# An antibody Fv against prophage PssSM-03

The target is a protein, or possibly one domain of a protein, from prophage PssSM-03 of Gammaproteobacteria.

Target sequence: MSTVFDMDLFLTGVLTGSHTTRQRHLRQAKAIQTAIAERWQRDNPWTWQRKHLSWFLNHHLNQHTQSTRYYYLLTMQLLTRRLGKSWQFNL

Starting antibody: VH: EVQLVESGAEVKKPGSSVKVSCKASGGTFRRSAYSWVRQAPGQGLEWMGRITPRLGIIRYAQKFQGRVTITADESTSTAYMELSSLRSEDTAVYYCARDPSNGSYYALAYWGQGTTVTVSS VL: QSALTQPASVSGSLGQSVTISCTGTSSDTIAWDAVSWYQQHPGKAPNLMIYDDKRPSGVSNRFSGSKSGNTASLTISGLQAEDEADYYCSSYDSSLRTVFGGGTKLTVL

Folding the sequences together gives this model.
Amino acid sequence: MSTVFDMDLFLTGVLTGSHTTRQRHLRQAKAIQTAIAERWQRDNPWTWQRKHLSWFLNHHLNQHTQSTRYYYLLTMQLLTRRLGKSWQFNL
Amino acid sequence: EVQLVESGAEVKKPGSSVKVSCKASGGTFRRSAYSWVRQAPGQGLEWMGRITPRLGIIRYAQKFQGRVTITADESTSTAYMELSSLRSEDTAVYYCARDPSNGSYYALAYWGQGTTVTVSS
Amino acid sequence: QSALTQPASVSGSLGQSVTISCTGTSSDTIAWDAVSWYQQHPGKAPNLMIYDDKRPSGVSNRFSGSKSGNTASLTISGLQAEDEADYYCSSYDSSLRTVFGGGTKLTVL
């Protein structure tokens, strides 16, 4: 039985800030993980490409407010840093 | 060989509920997504919802939110769709369908034979 | 009302090519990187012909998909009598709900 990749463990070394901020990043990272896994069958962030995160921001969240999308962008920056990538995204 | 076998035809009265089963074989049940699609006589395909057991996700078409319940029993490799408060407009063939292996969960590569549900007074 | 618009019918002659269009509304979040096409003969379950950029094993190379902007197209070349059927496009919205087009009846003349 396959389990979903452990996002909590994956982000342990990059989560900073207040408890509330860290919990928001983790919740949003799990939402990103779920959407990418549902679309692409890729729940492991080590298999992600820039297009998967770009899709999440620009297509999956396109009906959300710019404020909500901005906070997700911050979480995507943490994910990109954890992956060792230099990906950039536009709102 | 992936096969989806649905339960038999049903005749129902308005106001009742129907529960259609879809038994899957020839694959890994938990690693697949199962959709329910209906088709009224002479009409097009209408997606009702999808369950993705490995992810713990159920998605419903907005039209059916509140009337449809989709579940899965991994021990019997069976997906279920229950539609409540039946009306004559719910008379249709109800299909279960599954994603292609190593493909997108929303593409429907394998289909059941269809279950005819007739709602009449 | 479907967010994917297809012509109600198209026709073509044996041996020719036909193209069936599938157009999304500009205000929707239909993902055009993931369009599927289904063929349905009367009384039968639908059959997947194209998904994403792939053709399932066993589907003739006479069937091909393309997309540009908010429009996806299914092209059937070398039309044969058995190609006479209903054809549906499908994609998903921003909430990952599946959407079907209204269907196109193909008549082979």

The site is largely helical. It includes the target's oppositely charged neighbours E38 and R39, the rings of W55 and H60, and a loop carrying Q41 and D43. VH meets E38 and that loop, while VL lies mainly against R39, W55 and H60. Numbering is sequential along each chain and follows no antibody scheme.

Every structure and outcome here comes from computation, not from an assay. Each round makes one substitution in the parent, the best design so far.

## CDR-L3 and the target's W55

Round 1 changes L to K at position 96 of VL. Next to the parent, the variant is predicted to bind about equally well. Leucine rests against target E38, W55 and H60, whereas lysine keeps only H60 and hydrogen-bonds to it.

Elsewhere, VL S94 loses its backbone hydrogen bond to target H60, VH R54 gains a bond to the backbone of target T3, and VL D52 forms a salt bridge with target R39. Gains and losses may cancel, and the parent stays.

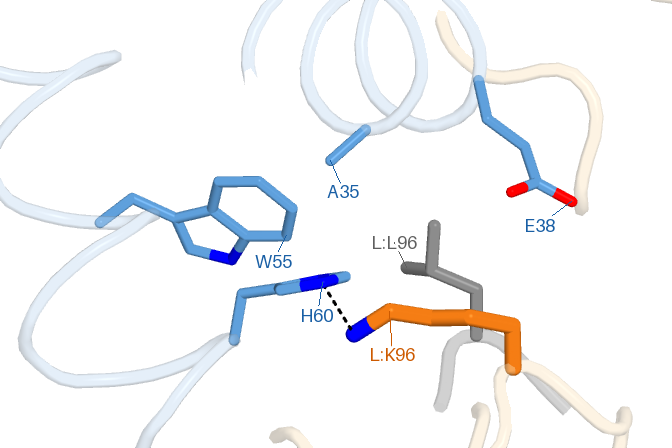
L to K at VL 96 near target A35, E38, W55 and H60, with the old side chain gray, the new one orange and target residues blue. Only one of the repeated predictions is pictured each time, with dashes for its possible hydrogen bonds; the text counts only contacts that most of the models share.

Round 2 changes Y to I at position 92 of VL: predicted binding improves over the parent. Tyrosine packs against and hydrogen-bonds to target R39 and W55, while isoleucine only packs against R39. However, VL L96 now reaches target R39, VL S94 hydrogen-bonds to target N62, and VH R54 bonds to the backbone of target T3. The smaller side chain may let its surroundings settle closer. I92 is carried forward.

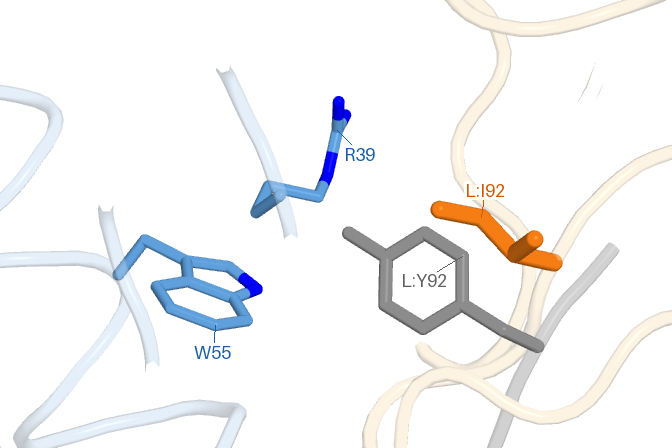
Y to I at VL 92, with target R39 and W55.

## The VH loops around the target's E38 and Q41

Round 3 changes I to V at position 57 of VH. The modelled grip on the target tightens. In this parent isoleucine lies against target T34, while valine, one carbon smaller, lies against target E38 instead. A compact branched group may fit better beside the glutamate's carbon stem. V57 joins the parent.

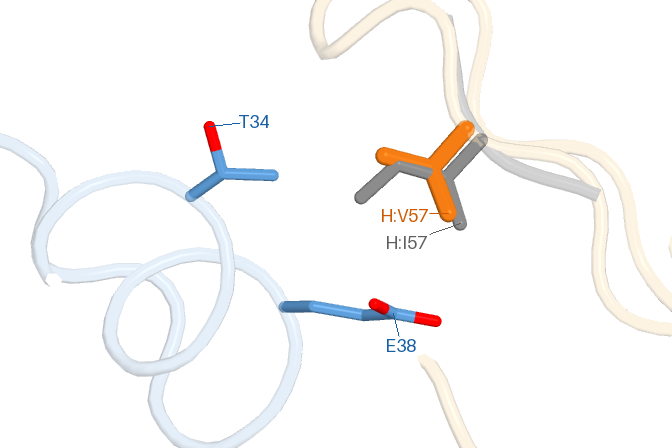
I to V at VH 57, with target T34 and E38.

Round 4 changes D to E at position 99 of VH, for a large loss in predicted affinity. Either acid only grazes target Q41, but with glutamate, VH Y105 loses its packing against target E38. The longer side chain may disturb CDR-H3 even though the charge is conserved. D99 stays.

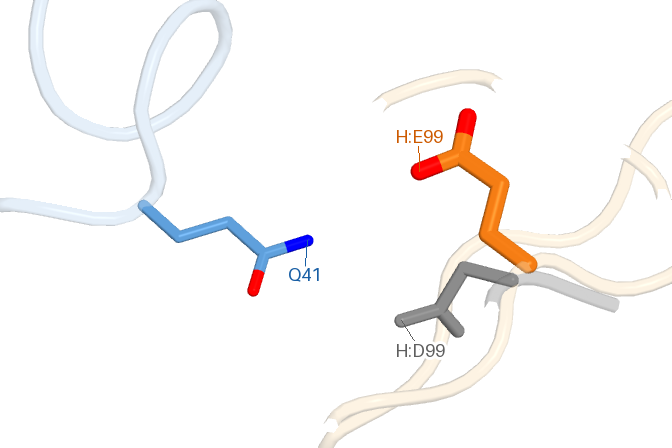
D to E at VH 99, with target Q41.

Round 5 changes R to G at position 59 of VH. The variant is expected to bind far worse than the parent. Arginine both packs against target E38 and forms a salt bridge with it, while glycine makes no lasting contact. Losing charge pairing and packing together is the likely cost. R59 is kept.

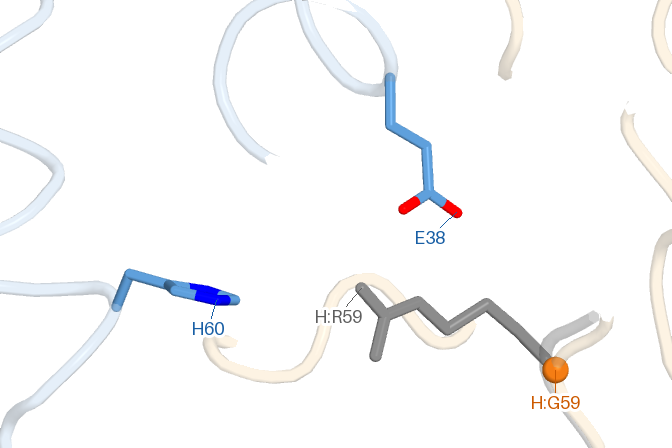
R to G at VH 59, with target E38 and H60.

Round 6 changes G to A at position 103 of VH: computed binding deteriorates sharply. Glycine brushes target W40 and Q41. Alanine has no stable contact, and VH Y105 stops packing against target E38 and Q41. Glycine allows backbone shapes that other residues resist, so the loop may need it to place Y105. G103 remains.

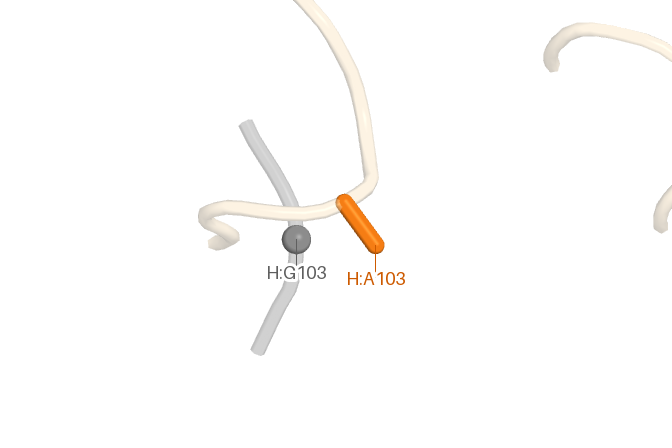
G to A at VH 103, with no target residue near enough to draw.

Round 7 changes V to L at position 57 of VH. The predicted grip loosens. Leucine keeps valine's contact with target E38 and adds T34, so the contacts alone do not explain the loss. Since valine also outranks isoleucine, space here may be limited. V57 stays.

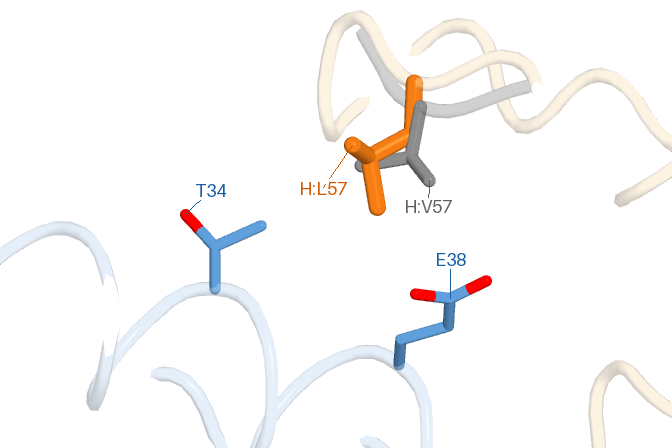
V to L at VH 57, with target T34 and E38.

Round 8 changes S to A at position 104 of VH, with essentially no change in predicted affinity. Serine's faint contact with target Q41 disappears, and VH Y105 gains packing against target R39. The hydroxyl seems dispensable, but the parent is retained.

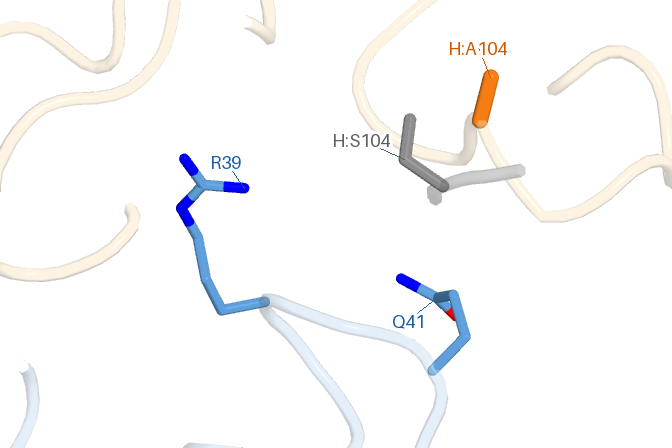
S to A at VH 104, with target R39 and Q41.

## CDR-L3, CDR-H1 and CDR-L1

Round 9 changes S to D at position 95 of VL. The variant is modelled to bind about as well as the parent. Both residues merely skim target H60, so the added charge apparently finds no close partner. S95 stays.

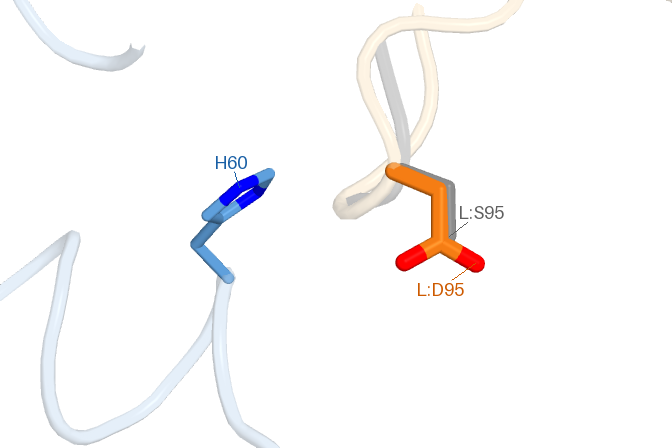
S to D at VL 95, with target H60.

Round 10 changes S to Y at position 94 of VL: predicted binding holds steady. Each residue packs against target H59 and makes a backbone hydrogen bond to target H60. Such a bond needs no particular side chain, which may explain the tolerance. The parent keeps serine.

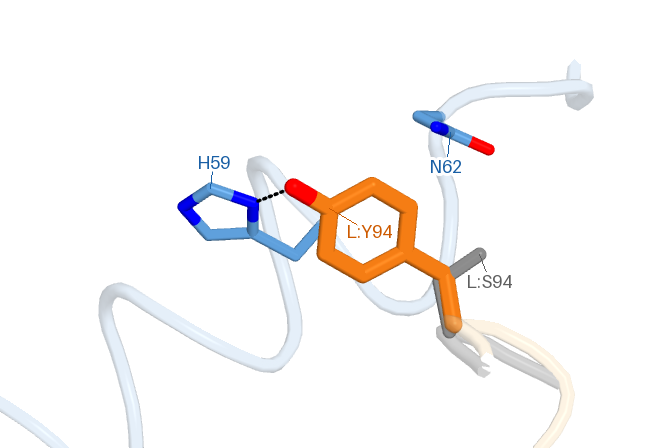
S to Y at VL 94, with target H59 and N62.

Round 11 changes S to Y at position 32 of VH. The computed grip tightens. Neither residue holds a steady contact with the target, so direct contacts offer no explanation. The ring might support the shape of CDR-H1 or a neighbouring loop. Y32 is carried forward.

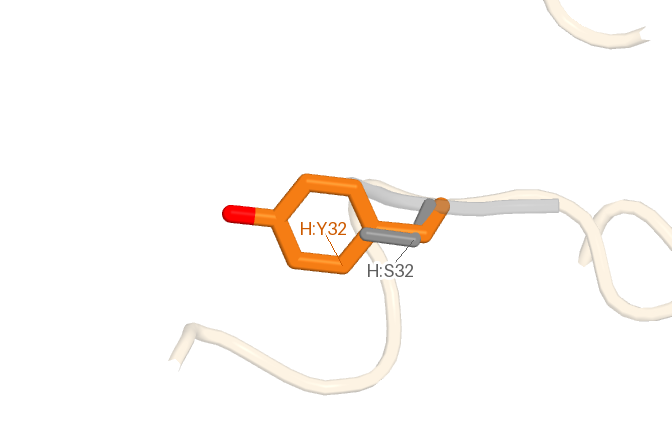
S to Y at VH 32, with no target residue near enough to draw.

Round 12 changes D to N at position 28 of VL, leaving expected affinity about the same. Aspartate lightly touches target H59 and N62, and asparagine only H59. The charge seems to matter little at this edge, and D28 remains.

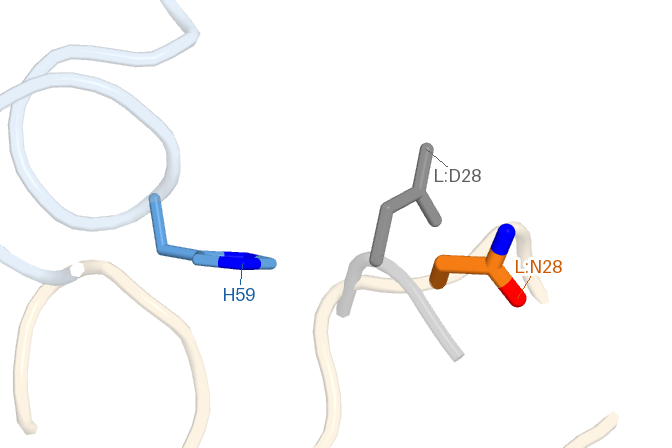
D to N at VL 28, with target H59.

## Both chains at the target's E38 helix and adjoining loop

Round 13 changes R to P at position 59 of VH. The variant is predicted to bind far worse than the parent. Its placement on the target is uncertain, so its contacts cannot be read. Proline cannot replace arginine's salt bridge to target E38 and may also strain the backbone. As with glycine, the missing arginine is a plausible cause. R59 stays.

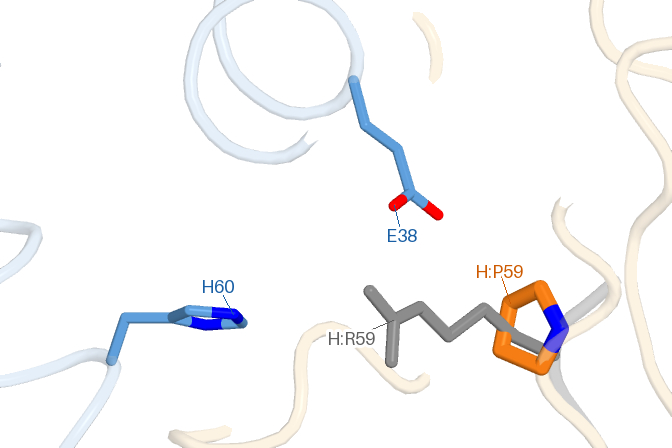
R to P at VH 59, laid onto the parent's pose, with target E38 and H60.

Round 14 changes R to E at position 50 of VH: modelled binding deteriorates severely. Arginine forms a salt bridge with target E38, while the variant yields no reliable bound structure. In the parent's arrangement, the substitution would put acid beside acid, probably turning attraction into repulsion. R50 is kept.

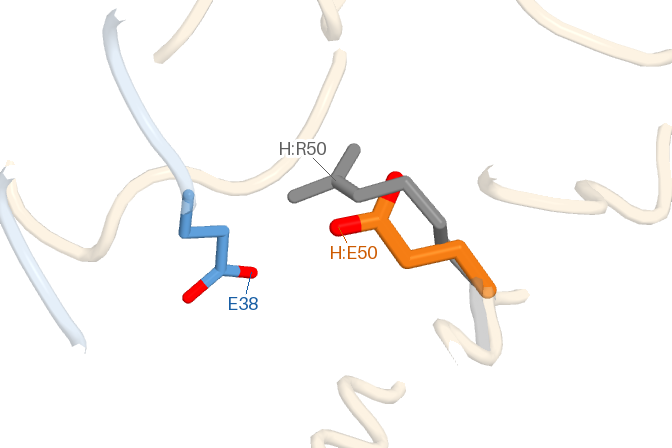
R to E at VH 50, laid onto the parent's pose, with target E38.

Round 15 changes L to Y at position 96 of VL. The predicted grip loosens greatly. Tyrosine keeps leucine's contacts with target E38, R39, W55 and H60, and also packs against target A35 and hydrogen-bonds to its backbone. Yet VH R59 loses its packing against target E38, as does VL I92 against target R39. The bulky ring may gain its contacts by crowding out its neighbours. L96 stays.

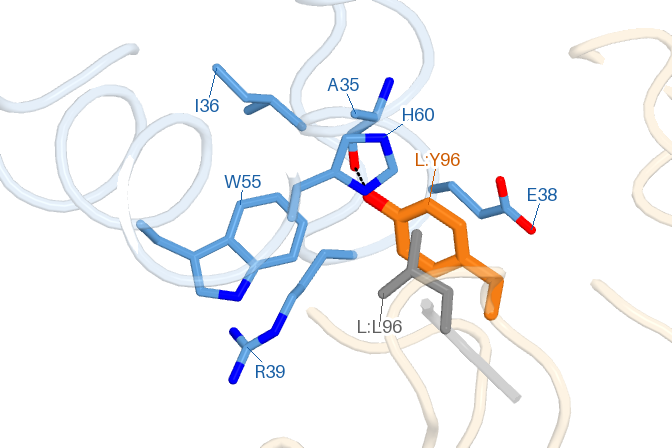
L to Y at VL 96, with target A35, I36, E38, R39, W55 and H60.

Round 16 changes S to R at position 104 of VH, with no appreciable change in computed affinity. In this parent serine makes a backbone hydrogen bond to target Q41, which arginine only grazes. Together with the alanine result, this suggests a permissive position. The parent is unchanged.

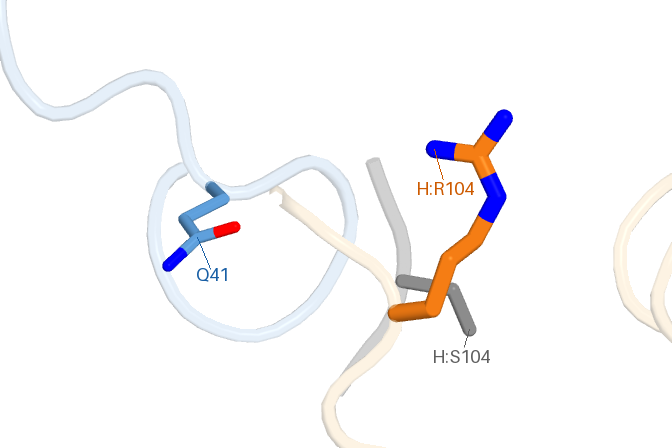
S to R at VH 104, with target Q41.

## The whole interface

The best design carries Y to I at position 92 of VL, I to V at position 57 of VH, and S to Y at position 32 of VH. It is predicted to bind far better than the start, and its interface is modelled with confidence.

Final antibody: VH: EVQLVESGAEVKKPGSSVKVSCKASGGTFRRYAYSWVRQAPGQGLEWMGRITPRLGVIRYAQKFQGRVTITADESTSTAYMELSSLRSEDTAVYYCARDPSNGSYYALAYWGQGTTVTVSS VL: QSALTQPASVSGSLGQSVTISCTGTSSDTIAWDAVSWYQQHPGKAPNLMIYDDKRPSGVSNRFSGSKSGNTASLTISGLQAEDEADYYCSSIDSSLRTVFGGGTKLTVL

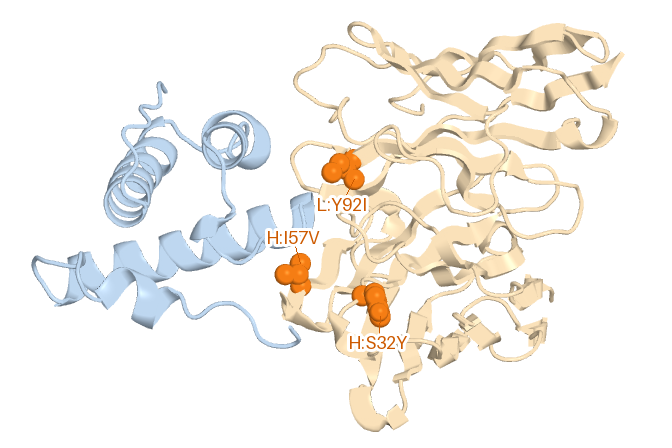
The final complex, with the target pale blue, the binder pale orange and side chains that differ from the start as orange spheres.

The predictions favor a binder that complements the target's charges. VH R50 and R59 pair with target E38, and each replacement tried is very costly. VH R54 pairs with target D43 and VL D33 with target R39, although no round tests those positions.

Around target E38 and R39, the predictions favor modest aliphatic side chains: valine at VH 57, isoleucine at VL 92 and leucine at VL 96, where lysine is also tolerated in the starting design. In CDR-H3 they favor D99 and G103, which appear to keep VH Y105 against the target. Tyrosine is preferred to serine at VH 32, presumably through an indirect effect. VH 104 and VL 28, 94 and 95 accept the substitutions tried without benefit.

The predictions argue against removing the arginines that face target E38, enlarging VH 57, 99 or 103, and placing tyrosine at VL 92 or 96. At this site, a side chain that leaves room for its neighbours often fares better than one that touches more of the target itself.